The target was an ADP-ribose pyrophosphatase from Priestia, or possibly one domain of it. The site for the 94-residue minibinder spanned strands, loops and a helical stretch near the target's C-terminus. All structures and binding changes described here came from computational prediction, not from experiment.

Target sequence: MERYVEQMRKKIGASSLFVPSAMIIVVNEENKVLLLHRKDTETWGLPSGAMELGETFEEAAARQLKEETGLTAHKLQFMDILSGEDYYFKYPNGDEVYNIISVFLAIDPYGSLQCNFKEAKKLSFFSQDNLPPLEKRTSKVLLKVGATILE

Starting binder sequence: GEEEKEEVKEEAEEYKVALTLYLILLLARLKRRRRKADDGGGGDADIKEDEEELEYLKRKAREFDRIFDEAEESGDYSKLKDYLRRLRRRRRRR

Predicted structure:
Amino acid sequence: MERYVEQMRKKIGASSLFVPSAMIIVVNEENKVLLLHRKDTETWGLPSGAMELGETFEEAAARQLKEETGLTAHKLQFMDILSGEDYYFKYPNGDEVYNIISVFLAIDPYGSLQCNFKEAKKLSFFSQDNLPPLEKRTSKVLLKVGATILE
Amino acid sequence: GEEEKEEVKEEAEEYKVALTLYLILLLARLKRRRRKADDGGGGDADIKEDEEELEYLKRKAREFDRIFDEAEESGDYSKLKDYLRRLRRRRRRR
């Protein structure tokens, strides 16, 4: 079955589309976070992607984690759900989205790292004090999740 | 000037992102250790240490937020710049 966003673009073109999505934070025992270098934006960011019809947010997160990184988590811990004007994006091809981003922490991730080279150039763990430049969406999400943790 | 203020803001955001990731790391480790303790694996002292570290980092993060908010409200970034400079010196010594 064709992916939901692709189906909608055929129907509405570049017009603004609400896109429910999942973003996954993976940290390892070496104090590093998993990031991928995306081909479409040429920036580093957290594993993430659009929800498909019929999925729960947890199912979307698990699928995206597996598809983009090869990893599975014993548990996906819900961290926050983010929406609004700060999560509007216009892609280089003109497509407009308002993301609704569910954010999950992968608990006890396992498996072998496998980069999906259709979507990304590289997949790496980075220490929090030596991060590469991050895509704006990832930075916004992390700043907001940080504020939520401190409440 | 305005260019210097923008550089300080960028450094501040990078620091806050890094701090957030460290908080998330501690949360993940704490959840893992609590789960093992519930299964009879021990580790109560490690859990207590992680809880204390988490509270310490939350206090540091709230302190940083106050300094950042004060700079944004006043337009005076000197305190924030000094704070970030102290953080850089501490990292270099370690």

The binder's first helix lay across the site, from target Leu142 and Leu143 to Val27, Leu105 and Asp108, while its second helix met target Leu150. Each mutant was made from, and compared with, the best design so far, termed the parent sequence. Mutations lay in the first helix unless noted.

The E13R+A28S mutant was predicted to bind about as well as the parent sequence. Binder residue 13 only grazed target Leu143 with either charge. Binder Ala28 had rested on target Leu105, whereas serine brushed it and Val27. Neither mutation was kept.

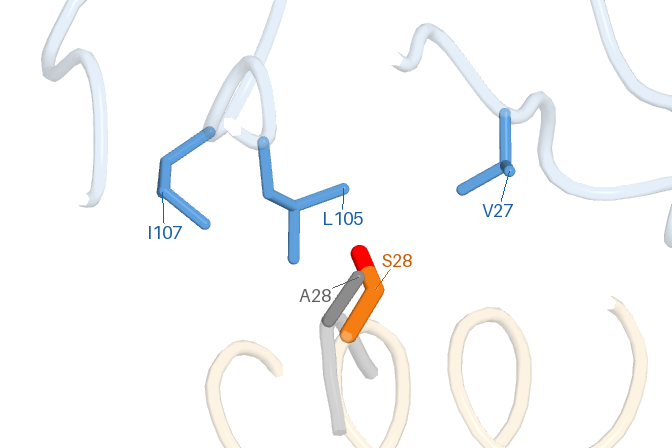
A28S near target Val27, Leu105 and Ile107, with the old side chain gray, the new one orange and target residues blue. Each close-up shows one of several predicted models, with close polar atoms joined by dashes; the discussion ignores those that don't recur across predictions.

For A18S+R35Y, the binding prediction was unchanged. Binder Ser18 added a hydrogen bond to the backbone of target Gln128. Binder Tyr35 lay against target His74, giving up the arginine's salt bridge to target Asp108, which binder Lys36 took over. Gains and losses may have balanced, and the pair was dropped.

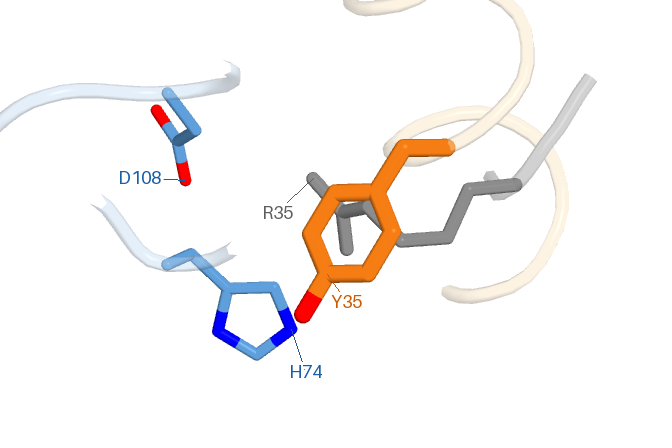
R35Y with target His74 and Asp108.

A18H was evaluated next and was expected to bind as strongly as the parent sequence. The histidine made a backbone hydrogen bond with target Gln128 and reached target Leu131, but contacts elsewhere were lost, including the salt bridge to target Asp108. It was not retained.

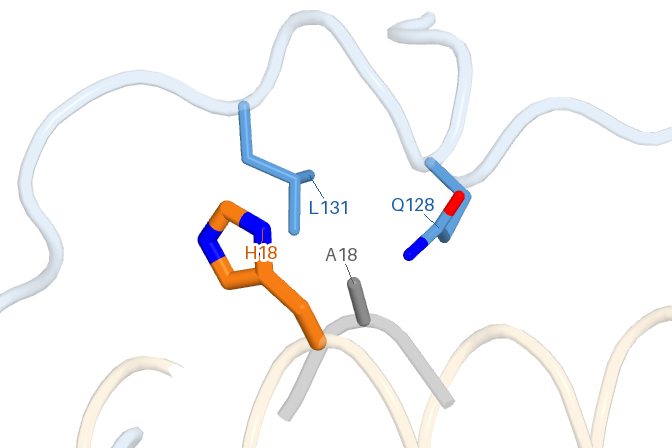
A18H with target Gln128 and Leu131.

With A18S+Y22E in place, predicted binding rose, and this mutant became the parent sequence. Where alanine had simply rested on target Gln128, binder Ser18 hydrogen-bonded to it, including its backbone. Binder Glu22 lay against the same glutamine, which tyrosine had hardly reached. Polar partners plausibly suited this loop, although the earlier mutant with Ser18 had brought no gain.

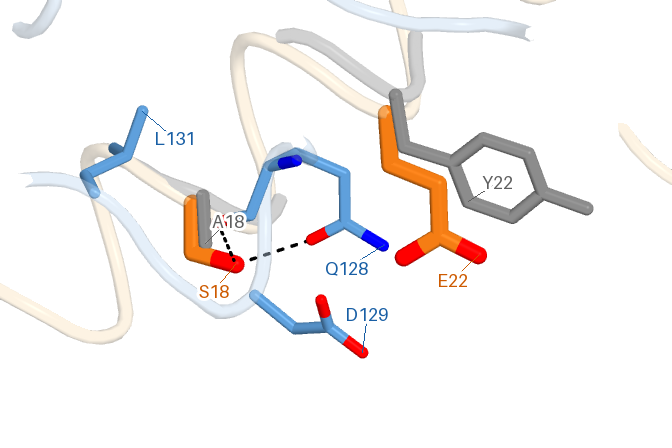
A18S+Y22E with target Gln128, Asp129 and Leu131.

Predicted affinity after L27N+K58F was reduced, and the pair was discarded. Binder Leu27 had covered target Ile149, a hydrophobic contact that the polar asparagine gave up. In the second helix, Phe58 added target Ala147 to the lysine's contact with Leu150, but binder Ala61 lost its packing on that leucine and Arg62 its hydrogen bond to it. Either mutation could have been responsible.

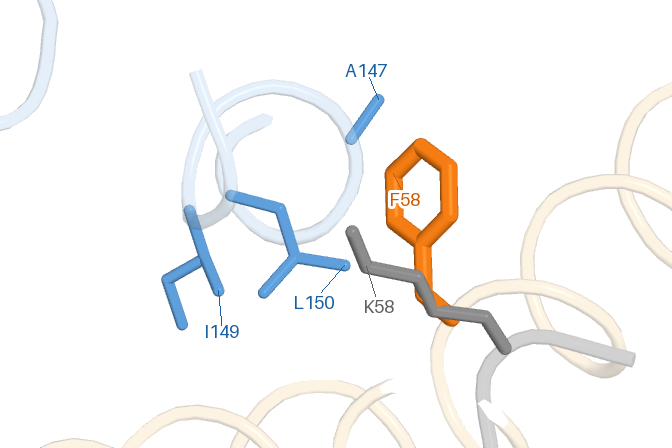
K58F with target Ala147, Ile149 and Leu150.

As for A28I+R91K, the binder ended up with weaker modelled binding, and neither was kept. Binder Ile28 pressed on target Val27 and Leu105, which alanine had only skimmed in this parent sequence. Lys91, in the binder's third helix, gained a hydrogen bond to the backbone of target Asp129. These added contacts did not explain the decline.

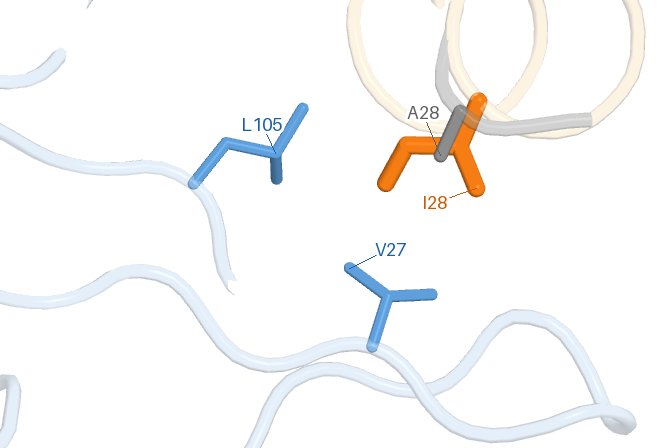
A28I with target Val27 and Leu105.

For L23N+K31F, the prediction was weakened binding. Binder Asn23 lost the leucine's light touch on target Leu150, while binder Phe31 settled on target Gln77 and Ile107 more closely than lysine had. Binder Glu22 also left target Gln128. The extra aromatic packing apparently did not offset the losses, and the pair was rejected.

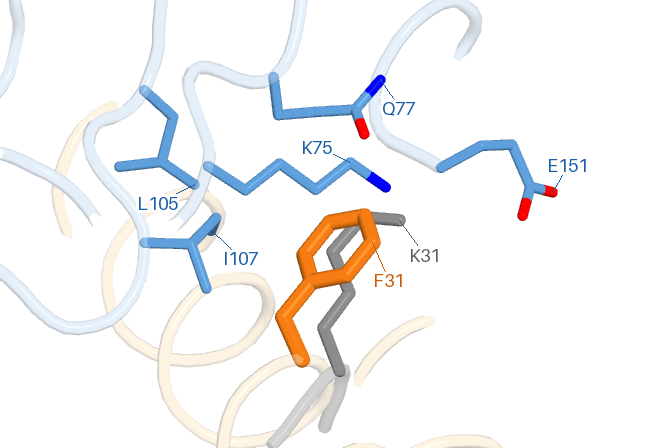
K31F with target Lys75, Gln77, Leu105, Ile107 and Glu151.

The L25Q+A28K mutant was computed to bind more weakly than the parent sequence and was set aside. Binder Gln25 kept the leucine's contacts with target Val27 and Asn31 and hydrogen-bonded to the latter's backbone. Binder Lys28 bonded to the backbone of target Val27. Burying polar groups beside that valine may have cost more in lost hydration than the bonds returned.

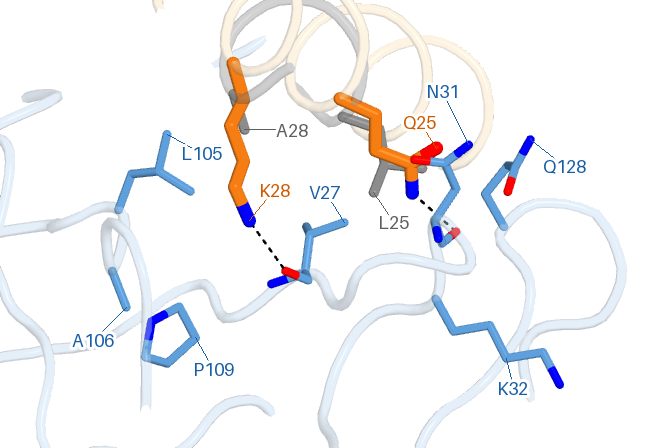
L25Q+A28K with target Val27, Asn31, Lys32, Leu105, Ala106, Pro109 and Gln128.

With R94A in place, predicted binding stayed level. The arginine at the binder's C-terminus had only brushed target Asp129, and alanine made no lasting contact. The position seemed peripheral, and the mutation was not adopted.

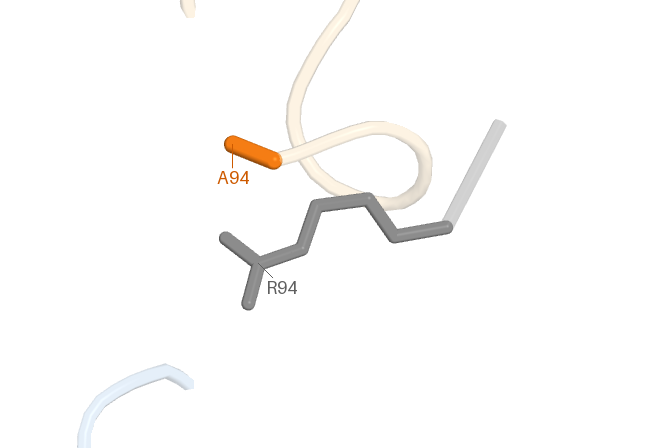
R94A, with the old binder laid onto the new pose and no target residue close enough to be drawn.

Expected affinity after E22D+L25M was unchanged. Binder Asp22 stayed against target Gln128 and added a hydrogen bond to it. Binder Met25 retained the leucine's contacts and spread to target Lys32 and Val33. Both mutations preserved the side chain's character, which may explain why they were tolerated, but neither was carried forward.

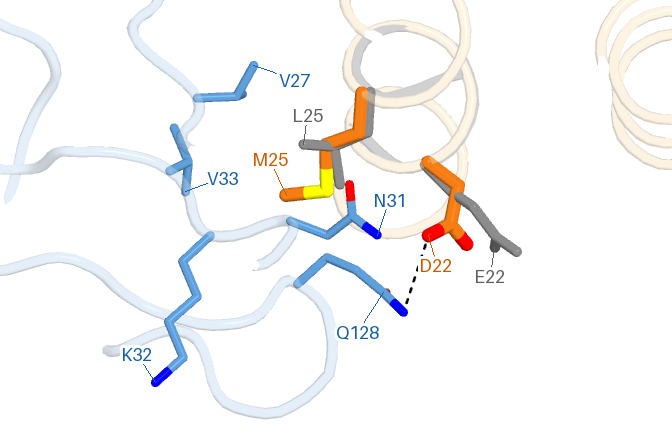
E22D+L25M with target Val27, Asn31, Lys32, Val33 and Gln128.

The L23M+L25I mutant was predicted to bind better and became the parent sequence. Binder Met23 lay on target Ile149 and Leu150, whereas leucine had only grazed Leu150. Binder Ile25 stayed on target Val27 and Asn31 but no longer covered Gln128. Methionine's flexible reach plausibly suited the hydrophobic helix surface, although the two mutations were not tested separately.

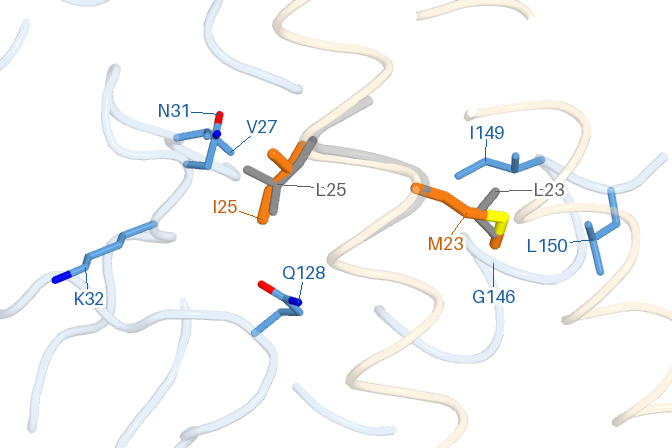
L23M+L25I with target Val27, Asn31, Lys32, Gln128, Gly146, Ile149 and Leu150.

For S18H+L21R, the prediction was greatly weakened binding, and the pair was discarded. Binder His18 lost the serine's hydrogen bond to target Gln128. Binder Leu21 had nestled among target Val33, Gln128, Leu131 and Leu142, and arginine lost Val33 while bringing a charge into this largely hydrophobic pocket. Because His18 had been tolerated in the starting binder, the arginine was the likelier cause.

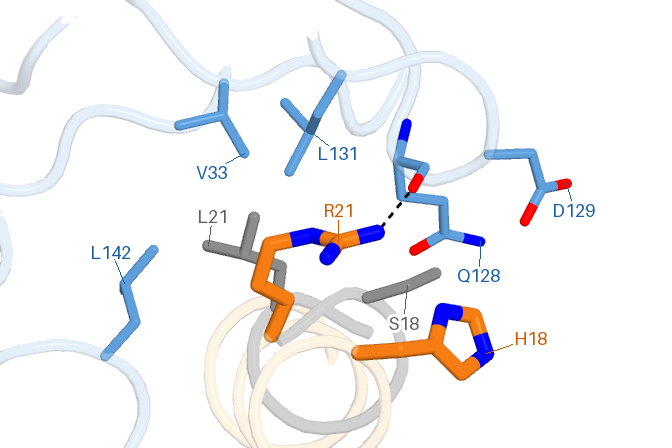
S18H+L21R with target Val33, Gln128, Asp129, Leu131 and Leu142.

On evaluation, K16S+A28V matched the parent sequence in predicted binding and was not kept. Binder Ser16 lost most of the lysine's contact with target Leu143, while binder Val28 added target Val27 to the alanine's contact with Leu105. Together with the earlier mutants, this suggested that position 28 accepted small side chains more readily than larger ones, though it was never varied alone.

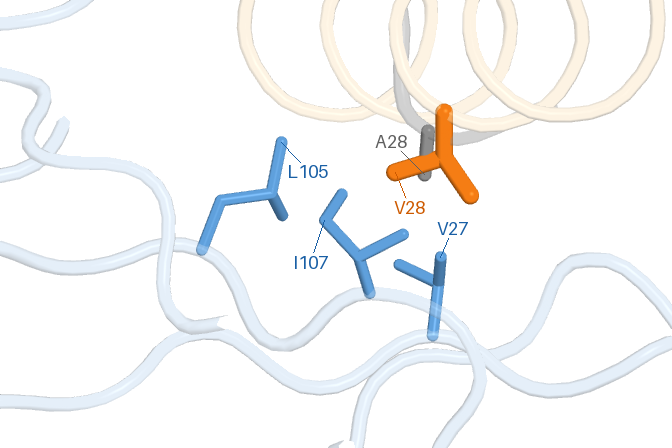
A28V with target Val27, Leu105 and Ile107.

With M23Y+I25K in place, predicted binding fell sharply, and both were rejected. Binder Tyr23 kept the methionine's contacts with target Ile149 and Leu150, but binder Leu27 lost the former and Arg62 its hydrogen bond to the latter. Binder Lys25 remained beside target Val27 and gained hydrogen bonds to target Asn31 and Gln128. As with glutamine there, polar bonds may have been a poor exchange for hydrophobic cover, though the bulky tyrosine could also have contributed.

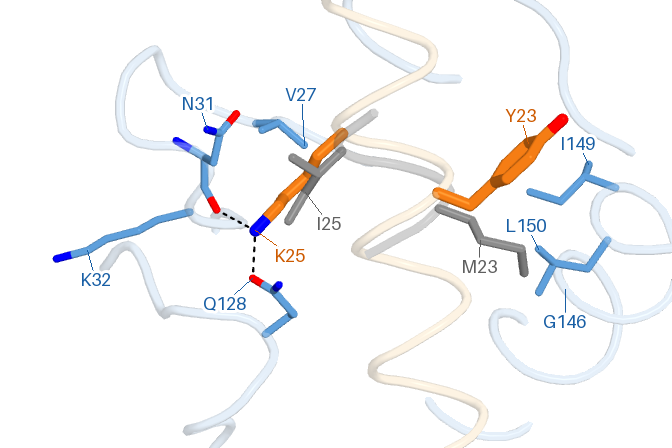
M23Y+I25K with target Val27, Asn31, Lys32, Gln128, Gly146, Ile149 and Leu150.

Modelled affinity after K31R+R35N was unchanged. Binder Arg31 kept the lysine's contact with target Ile107 but left Gln77 and approached the like-charged target Lys75. Binder Asn35 lost the arginine's contact with target His74. This edge of the interface appeared forgiving, and the parent sequence stood.

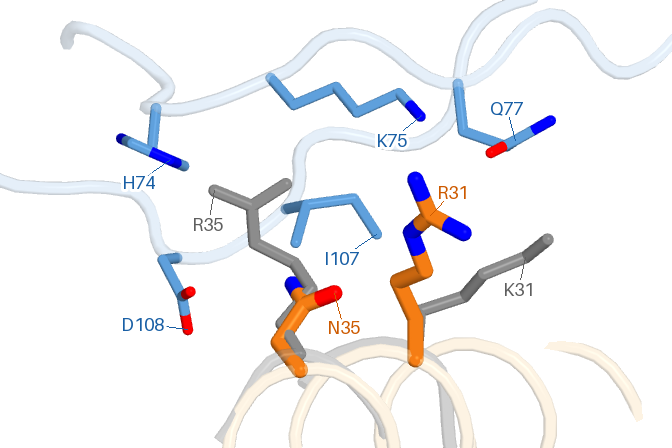
K31R+R35N with target His74, Lys75, Gln77, Ile107 and Asp108.

T20Y left the binder with stronger predicted binding and was carried forward. Threonine had rested on target Gly146, whereas tyrosine also covered target Leu143, Ala147 and Leu150. Glycine and alanine leave a shallow hollow on a helix, which the flat ring probably filled. Binder Met23 and Ile24 also gained contacts along this helix, and here the improvement could be assigned to one mutation.

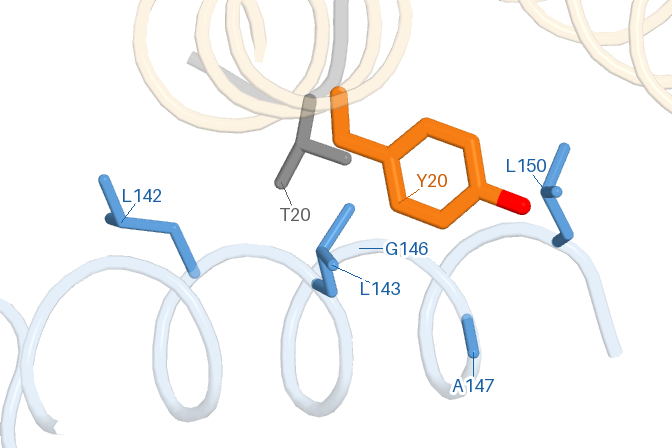
T20Y with target Leu142, Leu143, Gly146, Ala147 and Leu150.

For R32M, the binding prediction was unchanged, and arginine was retained. It had lain against target Glu29 and Asp108, whereas methionine only skimmed Asp108. Binder Arg29 also lost a hydrogen bond to target Asn31, and binder Lys36 a salt bridge to target Glu29. These polar contacts seemed to contribute little, perhaps because water competed for them.

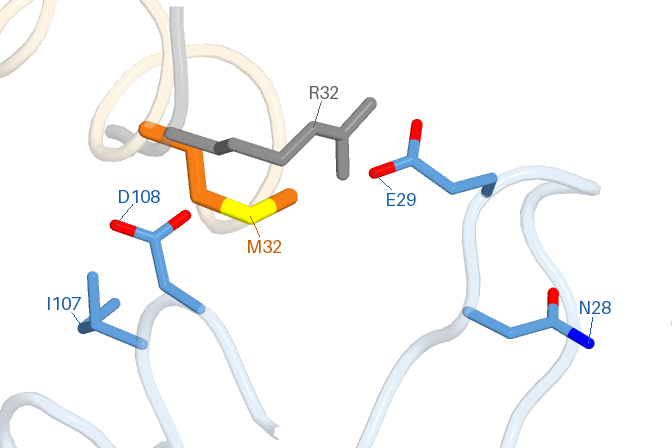
R32M with target Asn28, Glu29, Ile107 and Asp108.

The K36R mutant was expected to bind as strongly as the parent sequence and was not adopted. Arginine preserved the lysine's salt bridge to target Glu29 and added one to target Asp108, again suggesting that charge pairing at these loops mattered little.

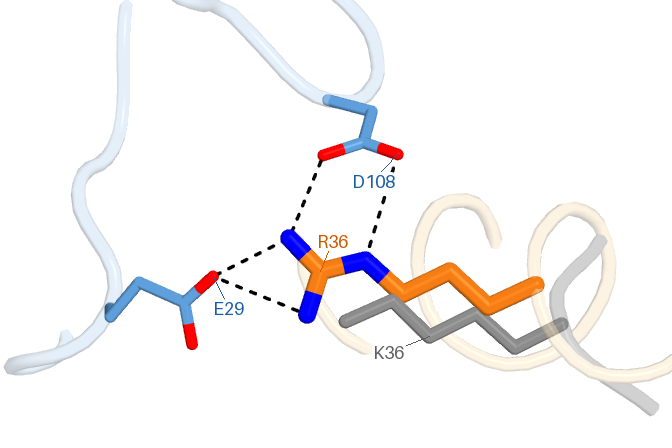
K36R with target Glu29 and Asp108.

The best design overall carried A18S+T20Y+Y22E+L23M+L25I. It was predicted to bind far better than the starting binder, and its interface was modelled with confidence.

Final binder sequence: GEEEKEEVKEEAEEYKVSLYLEMIILLARLKRRRRKADDGGGGDADIKEDEEELEYLKRKAREFDRIFDEAEESGDYSKLKDYLRRLRRRRRRR

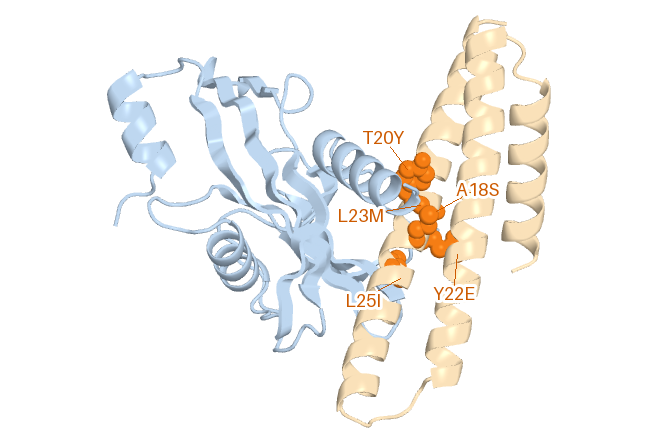
The whole final complex, with the target pale blue, the binder pale orange and side chains that differ from the start as orange spheres.

Overall, the predictions favored hydrophobic coverage of the target's helix and neighboring strands, chiefly by the binder's first helix. The clearest preference was for tyrosine at binder position 20, over target Gly146 and Ala147. Evidence from paired mutations supported leucine at 21 in the pocket of target Val33, Leu131 and Leu142, methionine at 23 and leucine at 27 toward target Leu150 and Ile149, and isoleucine or a similar nonpolar residue at 25 against target Val27. Binder position 28 suited a small side chain, while serine at 18 with an acidic residue at 22 suited target Gln128.

The predictions argued against polar or charged replacements at binder positions 21, 23, 25 and 27, even where they added hydrogen bonds, and against side chains larger than valine at 28. Making or breaking salt bridges with target Glu29 and Asp108 changed predicted binding little.